# Fitting an antibody to the hydrophobic patch and glycine tail of ThiS

How does an antibody hold a site that is partly greasy surface and partly bare backbone? Bacterial ThiS, a sulfur carrier in thiamine biosynthesis, offers a largely hydrophobic patch of strands and loops beside a flexible C-terminal tail of glycines. The patch can be buried, but the tail has no side chains to grip.

Target sequence: MKLIINGENKEFTDNLTLNDIIKNLQVENKVMAAAVNMNIVKKQDWNSFIPKENDSIELLNFVGGG

Starting antibody Fv: VH: QVQLVQSGAEVKKPGASVKVSCKASGYTFTDYDINWVRQAPGQGLEWMGLIDPKNGETNYAQKLQGRVTMTTDTSTSTAYMELRSLRSDDTAVYYCARLDEEEGRAYWGQGTLVTVSS VL: DIQMTQSPSSLSASVGDRVTITCKASQNIYIMIGWYQQKPGKAPKRLIYSADNLLSGVPSRFSGSGSGTEFTLTISNLQPEDFATYYCQQLKSVPSTFGQGTKLEIK

H: and L: mark the antibody's heavy and light chains, each numbered sequentially, and residues without a prefix belong to ThiS. All structures and binding outcomes here are computed predictions, not measurements. Each mutant is compared with the current lead, initially the starting antibody.

## The tail and the neighboring patch

H:D33→L replaces a CDR-H1 aspartate that rests against G64. The mutation is predicted to weaken binding. The mutant cannot be placed reliably on the target, but leucine may be a poor partner for the tail's polar backbone.

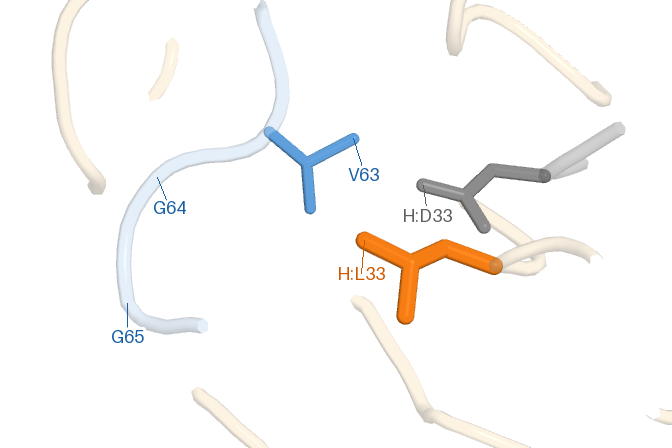
H:D33→L beside V63, G64 and G65, with the old side chain gray, the new one orange and the target blue. Dashes in these pictures mark polar contacts in a single prediction; some don't hold up in repeat predictions, and the text doesn't count them.

L:I31→F and L:L91→T come together. L:I31, in CDR-L1, touches I40, while L:L91, in CDR-L3, lies against F62 and forms a backbone hydrogen bond with V63. Predicted affinity is about the same, so neither is kept.

The phenylalanine reaches A33 and F62 as well as I40, whereas the threonine keeps the backbone bond but loses F62. Elsewhere, E58 gains a hydrogen bond from L:Y30 and a salt bridge with L:K92, and the bridge between L:D52 and K42 disappears. Gains and losses may cancel.

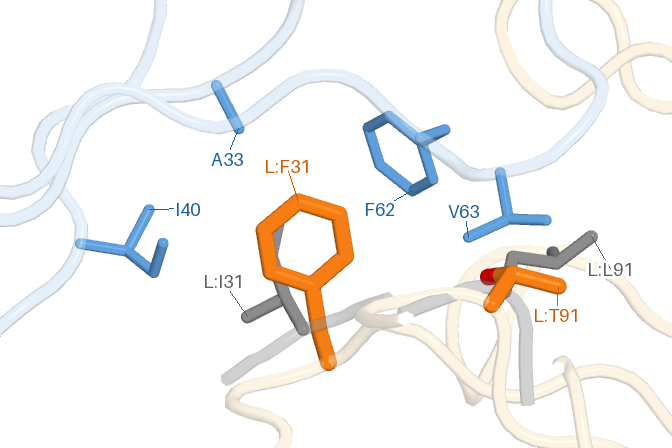
L:I31→F and L:L91→T with A33, I40, F62 and V63.

## Heavy-chain loops around the tail

H:D31→E lengthens a CDR-H1 side chain that only grazes G66. The predicted effect is neutral. Glutamate carries the same charge and stays just as peripheral.

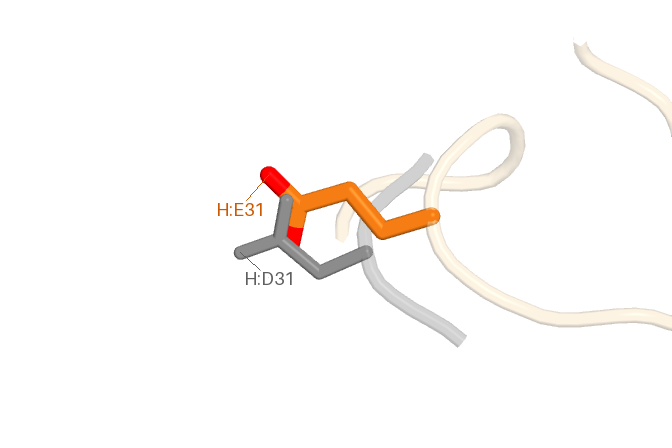
H:D31→E, with no target residue near enough to show.

H:N55→D adds a charge in CDR-H2, where the asparagine has no lasting contact with ThiS. Predicted binding is essentially unchanged. The mutant's placement is uncertain, so contacts offer no explanation.

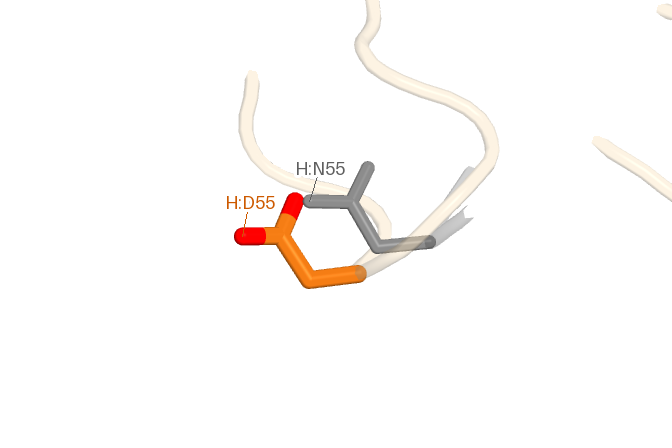
H:N55→D, with the target too distant to be drawn.

H:D33→Q tries a polar replacement for the aspartate against G64. Predicted affinity is lower, and no dependable pose emerges. Since leucine and glutamine both fall short, polarity alone seems insufficient: aspartate's compact size, its charge or both may matter.

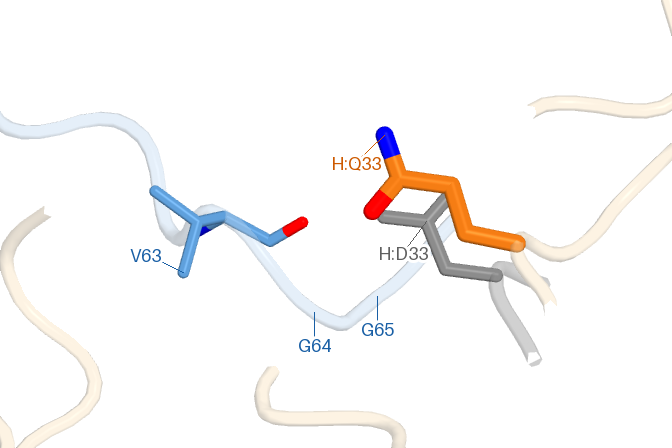
H:D33→Q next to V63, G64 and G65.

## Light-chain loops on the hydrophobic patch

L:Y30→M removes a CDR-L1 ring that spans A35, M38, I40 and L60. This is predicted to weaken binding. The modeled complex is too uncertain to read, but a slender methionine probably cannot cover what a broad, flat ring does.

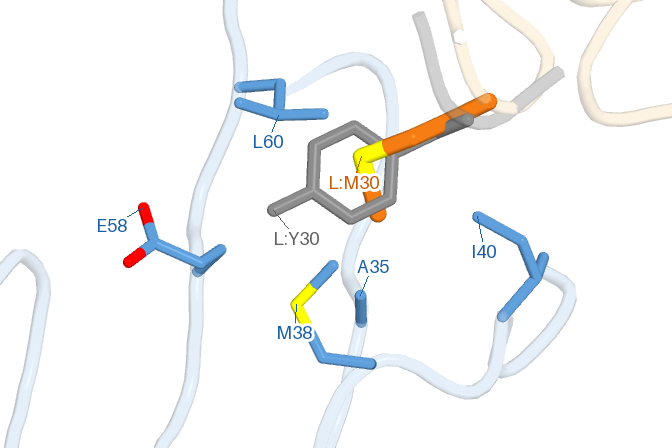
L:Y30→M among A35, M38, I40, E58 and L60.

L:M32→I changes the CDR-L1 residue lying against L60 and F62. The predicted effect is negative, and the mutant has no trustworthy pose. Isoleucine is also hydrophobic, but it branches near the backbone and may not follow the surface as methionine does.

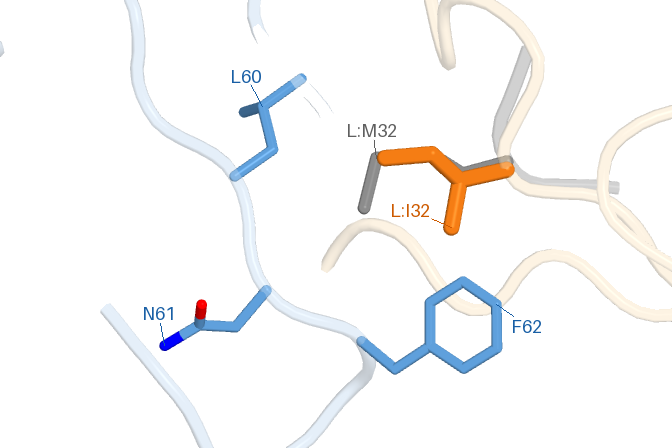
L:M32→I beside L60, N61 and F62.

L:I31→F returns, now paired with L:V94→L. The isoleucine touches I40, and the CDR-L3 valine touches V63. Predicted affinity is higher, and this double mutant becomes the current lead.

L:F31 again covers A33, I40 and F62, while L:L94 stays on V63. L:Y30 settles against E58 and hydrogen-bonds to it, and L:K92 forms a salt bridge with it. L:D52 loses K42, and L:L91 slips off F62. Larger hydrophobic side chains plausibly bury more surface, but neither mutation is tested alone, so the credit belongs to the pair.

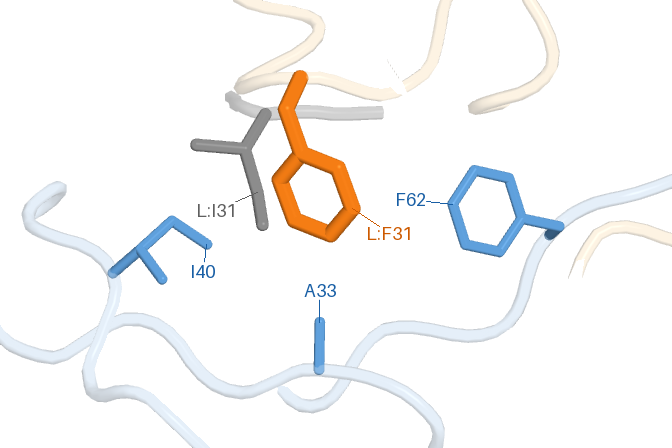
L:I31→F, one of this mutant's mutations, with A33, I40 and F62.

## CDR-H3 and the surface around F62

H:E103→S removes a CDR-H3 charge that makes no persistent contact with the target. Predicted affinity holds steady. Serine does not engage ThiS either, which likely explains the indifference.

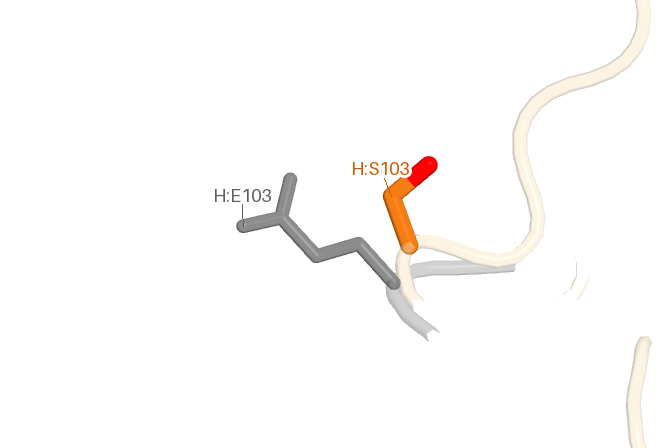
H:E103→S, with no target residue close enough to appear.

L:M32→I is tried on the current lead, where the methionine still meets L60 and F62. This time it is predicted to weaken binding sharply. The pose is again unresolved, and the extra bulk next door at L:F31 evidently does not compensate.

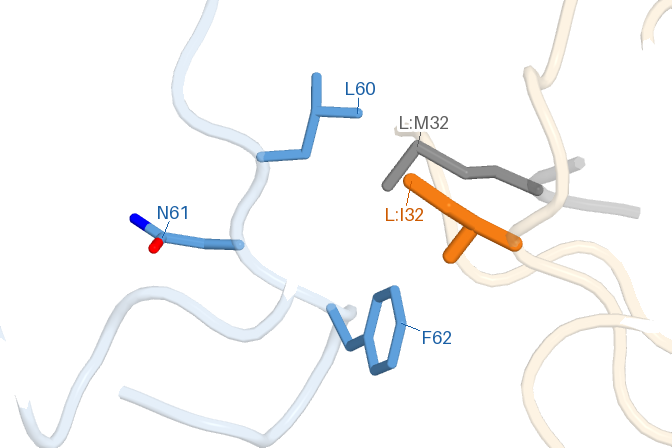
L:M32→I in the current lead, near L60, N61 and F62.

## Beside V63 and G64

H:L50→Y enlarges a CDR-H2 residue that just brushes G64. The mutation is predicted to strengthen binding and joins the current lead.

Tyrosine lies against both V63 and G64. H:D33 now contacts G65 and hydrogen-bonds to its backbone, and H:N35 sits more snugly against G64. Glycine lets a flat ring approach the backbone closely, and the ring may steady the tail for these polar partners.

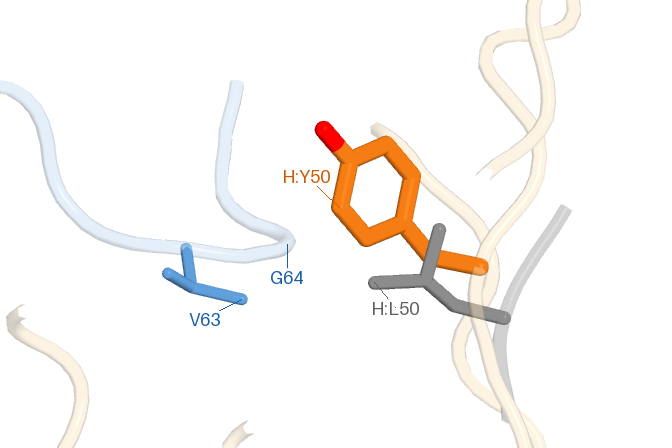
H:L50→Y with V63 and G64.

H:N35→T alters a CDR-H1 residue that touches G64 and hydrogen-bonds to its backbone. Predicted affinity is much lower.

Threonine keeps the hydrogen bond but loses the close packing. H:D33 also loses its hydrogen bonds to G65, and H:Y50 loses V63. Asparagine seems to position the tail for its neighbors, so preserving a hydrogen bond need not preserve the arrangement around it.

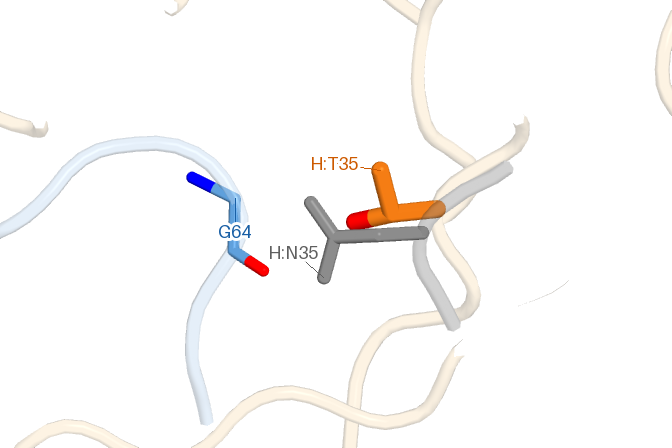
H:N35→T next to G64.

## CDR-L1 and CDR-H3 across the patch

L:M32→W puts a large ring system where methionine meets L60 and F62. The predicted effect is strongly negative. No reliable pose is found, but together with the isoleucine results this suggests a space suited to a slim, flexible chain.

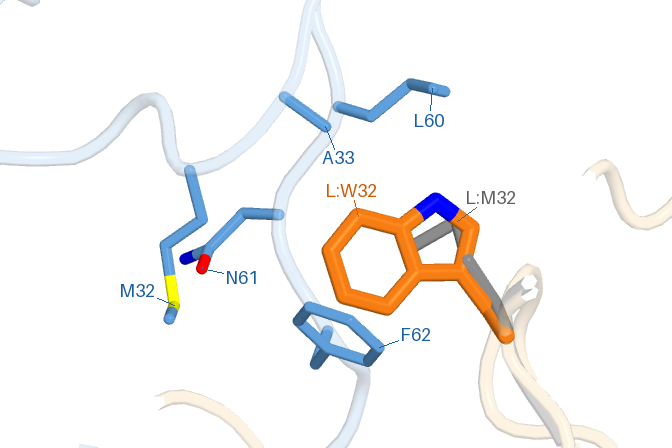
L:M32→W laid onto the current lead's pose, with the target's M32, A33, L60, N61 and F62.

H:E102→T and L:Y30→F are made together. The CDR-H3 glutamate lies against the target's M32, while the tyrosine covers A35, M38, I40, E58 and L60 and hydrogen-bonds to E58. The pair is predicted to weaken binding greatly.

Threonine hardly reaches the target's M32. Phenylalanine keeps the ring's packing but has no hydroxyl to offer E58. The L:K92 salt bridge to E58 also goes, as does the contact between H:Y50 and V63. Either mutation, or both, could be responsible.

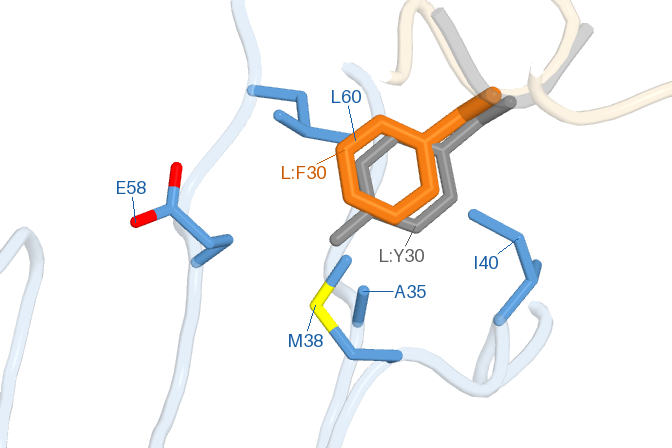
L:Y30→F, one mutation of the pair, with A35, M38, I40, E58 and L60.

L:N28→W replaces a small, polar CDR-L1 residue touching M38. The predicted effect is positive, and the mutation is kept. M38 remains the partner, so the contacts alone do not explain the gain, though an indole ring may cover methionine better than an amide does.

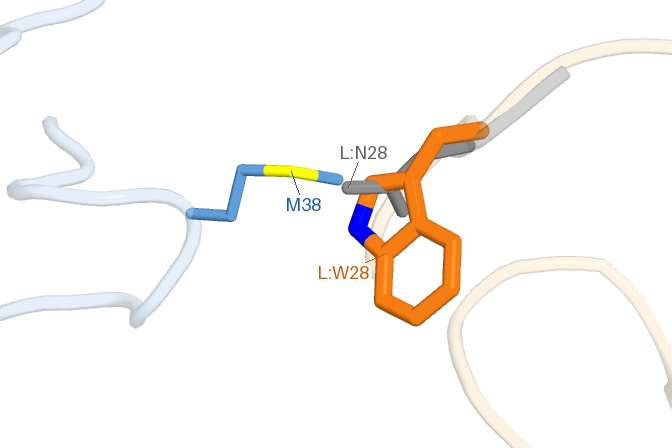
L:N28→W beside M38.

## The assembled interface

The best design carries H:L50→Y, L:N28→W, L:I31→F and L:V94→L. Its predicted affinity is far higher than the starting antibody's, with moderate confidence in the modeled interface.

Final antibody Fv: VH: QVQLVQSGAEVKKPGASVKVSCKASGYTFTDYDINWVRQAPGQGLEWMGYIDPKNGETNYAQKLQGRVTMTTDTSTSTAYMELRSLRSDDTAVYYCARLDEEEGRAYWGQGTLVTVSS VL: DIQMTQSPSSLSASVGDRVTITCKASQWIYFMIGWYQQKPGKAPKRLIYSADNLLSGVPSRFSGSGSGTEFTLTISNLQPEDFATYYCQQLKSLPSTFGQGTKLEIK

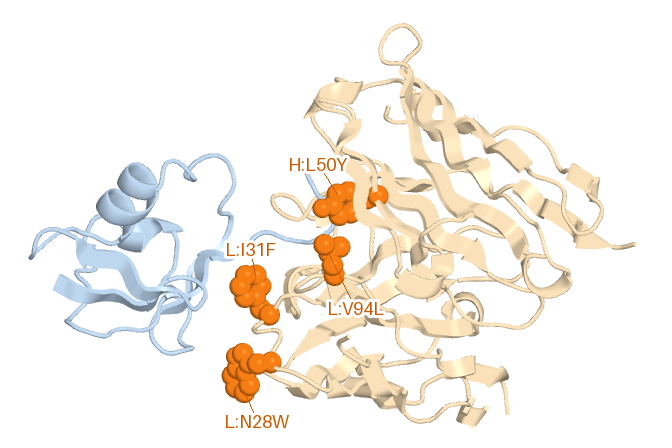
The final complex, with ThiS pale blue, the antibody pale orange and the mutated side chains as orange spheres.

## What ThiS asks of a binder

On the hydrophobic patch, the predictions favor broad aromatic coverage: L:W28 on M38, L:Y30 across A35, M38, I40 and L60, and L:F31 on A33, I40 and F62, the last supported only in combination with L:L94 on V63. Against L60 and F62, they favor flexible L:M32 over a branched or bulky replacement.

Along the tail, they favor the ring of H:Y50 on V63 and G64, with short, polar H:D33 and H:N35 bonding to the glycine backbone. In the final model, L:L91 also touches F62 and holds the V63 backbone, while H:E101 meets F62.

Avoid enlarging and neutralizing H:D33, shortening H:N35 or removing the ring of L:Y30. Be cautious about disturbing H:E102 on the target's M32, or the L:Y30 hydroxyl and L:K92 at E58. The peripheral changes tried at H:D31, H:N55 and H:E103 offer no predicted gain.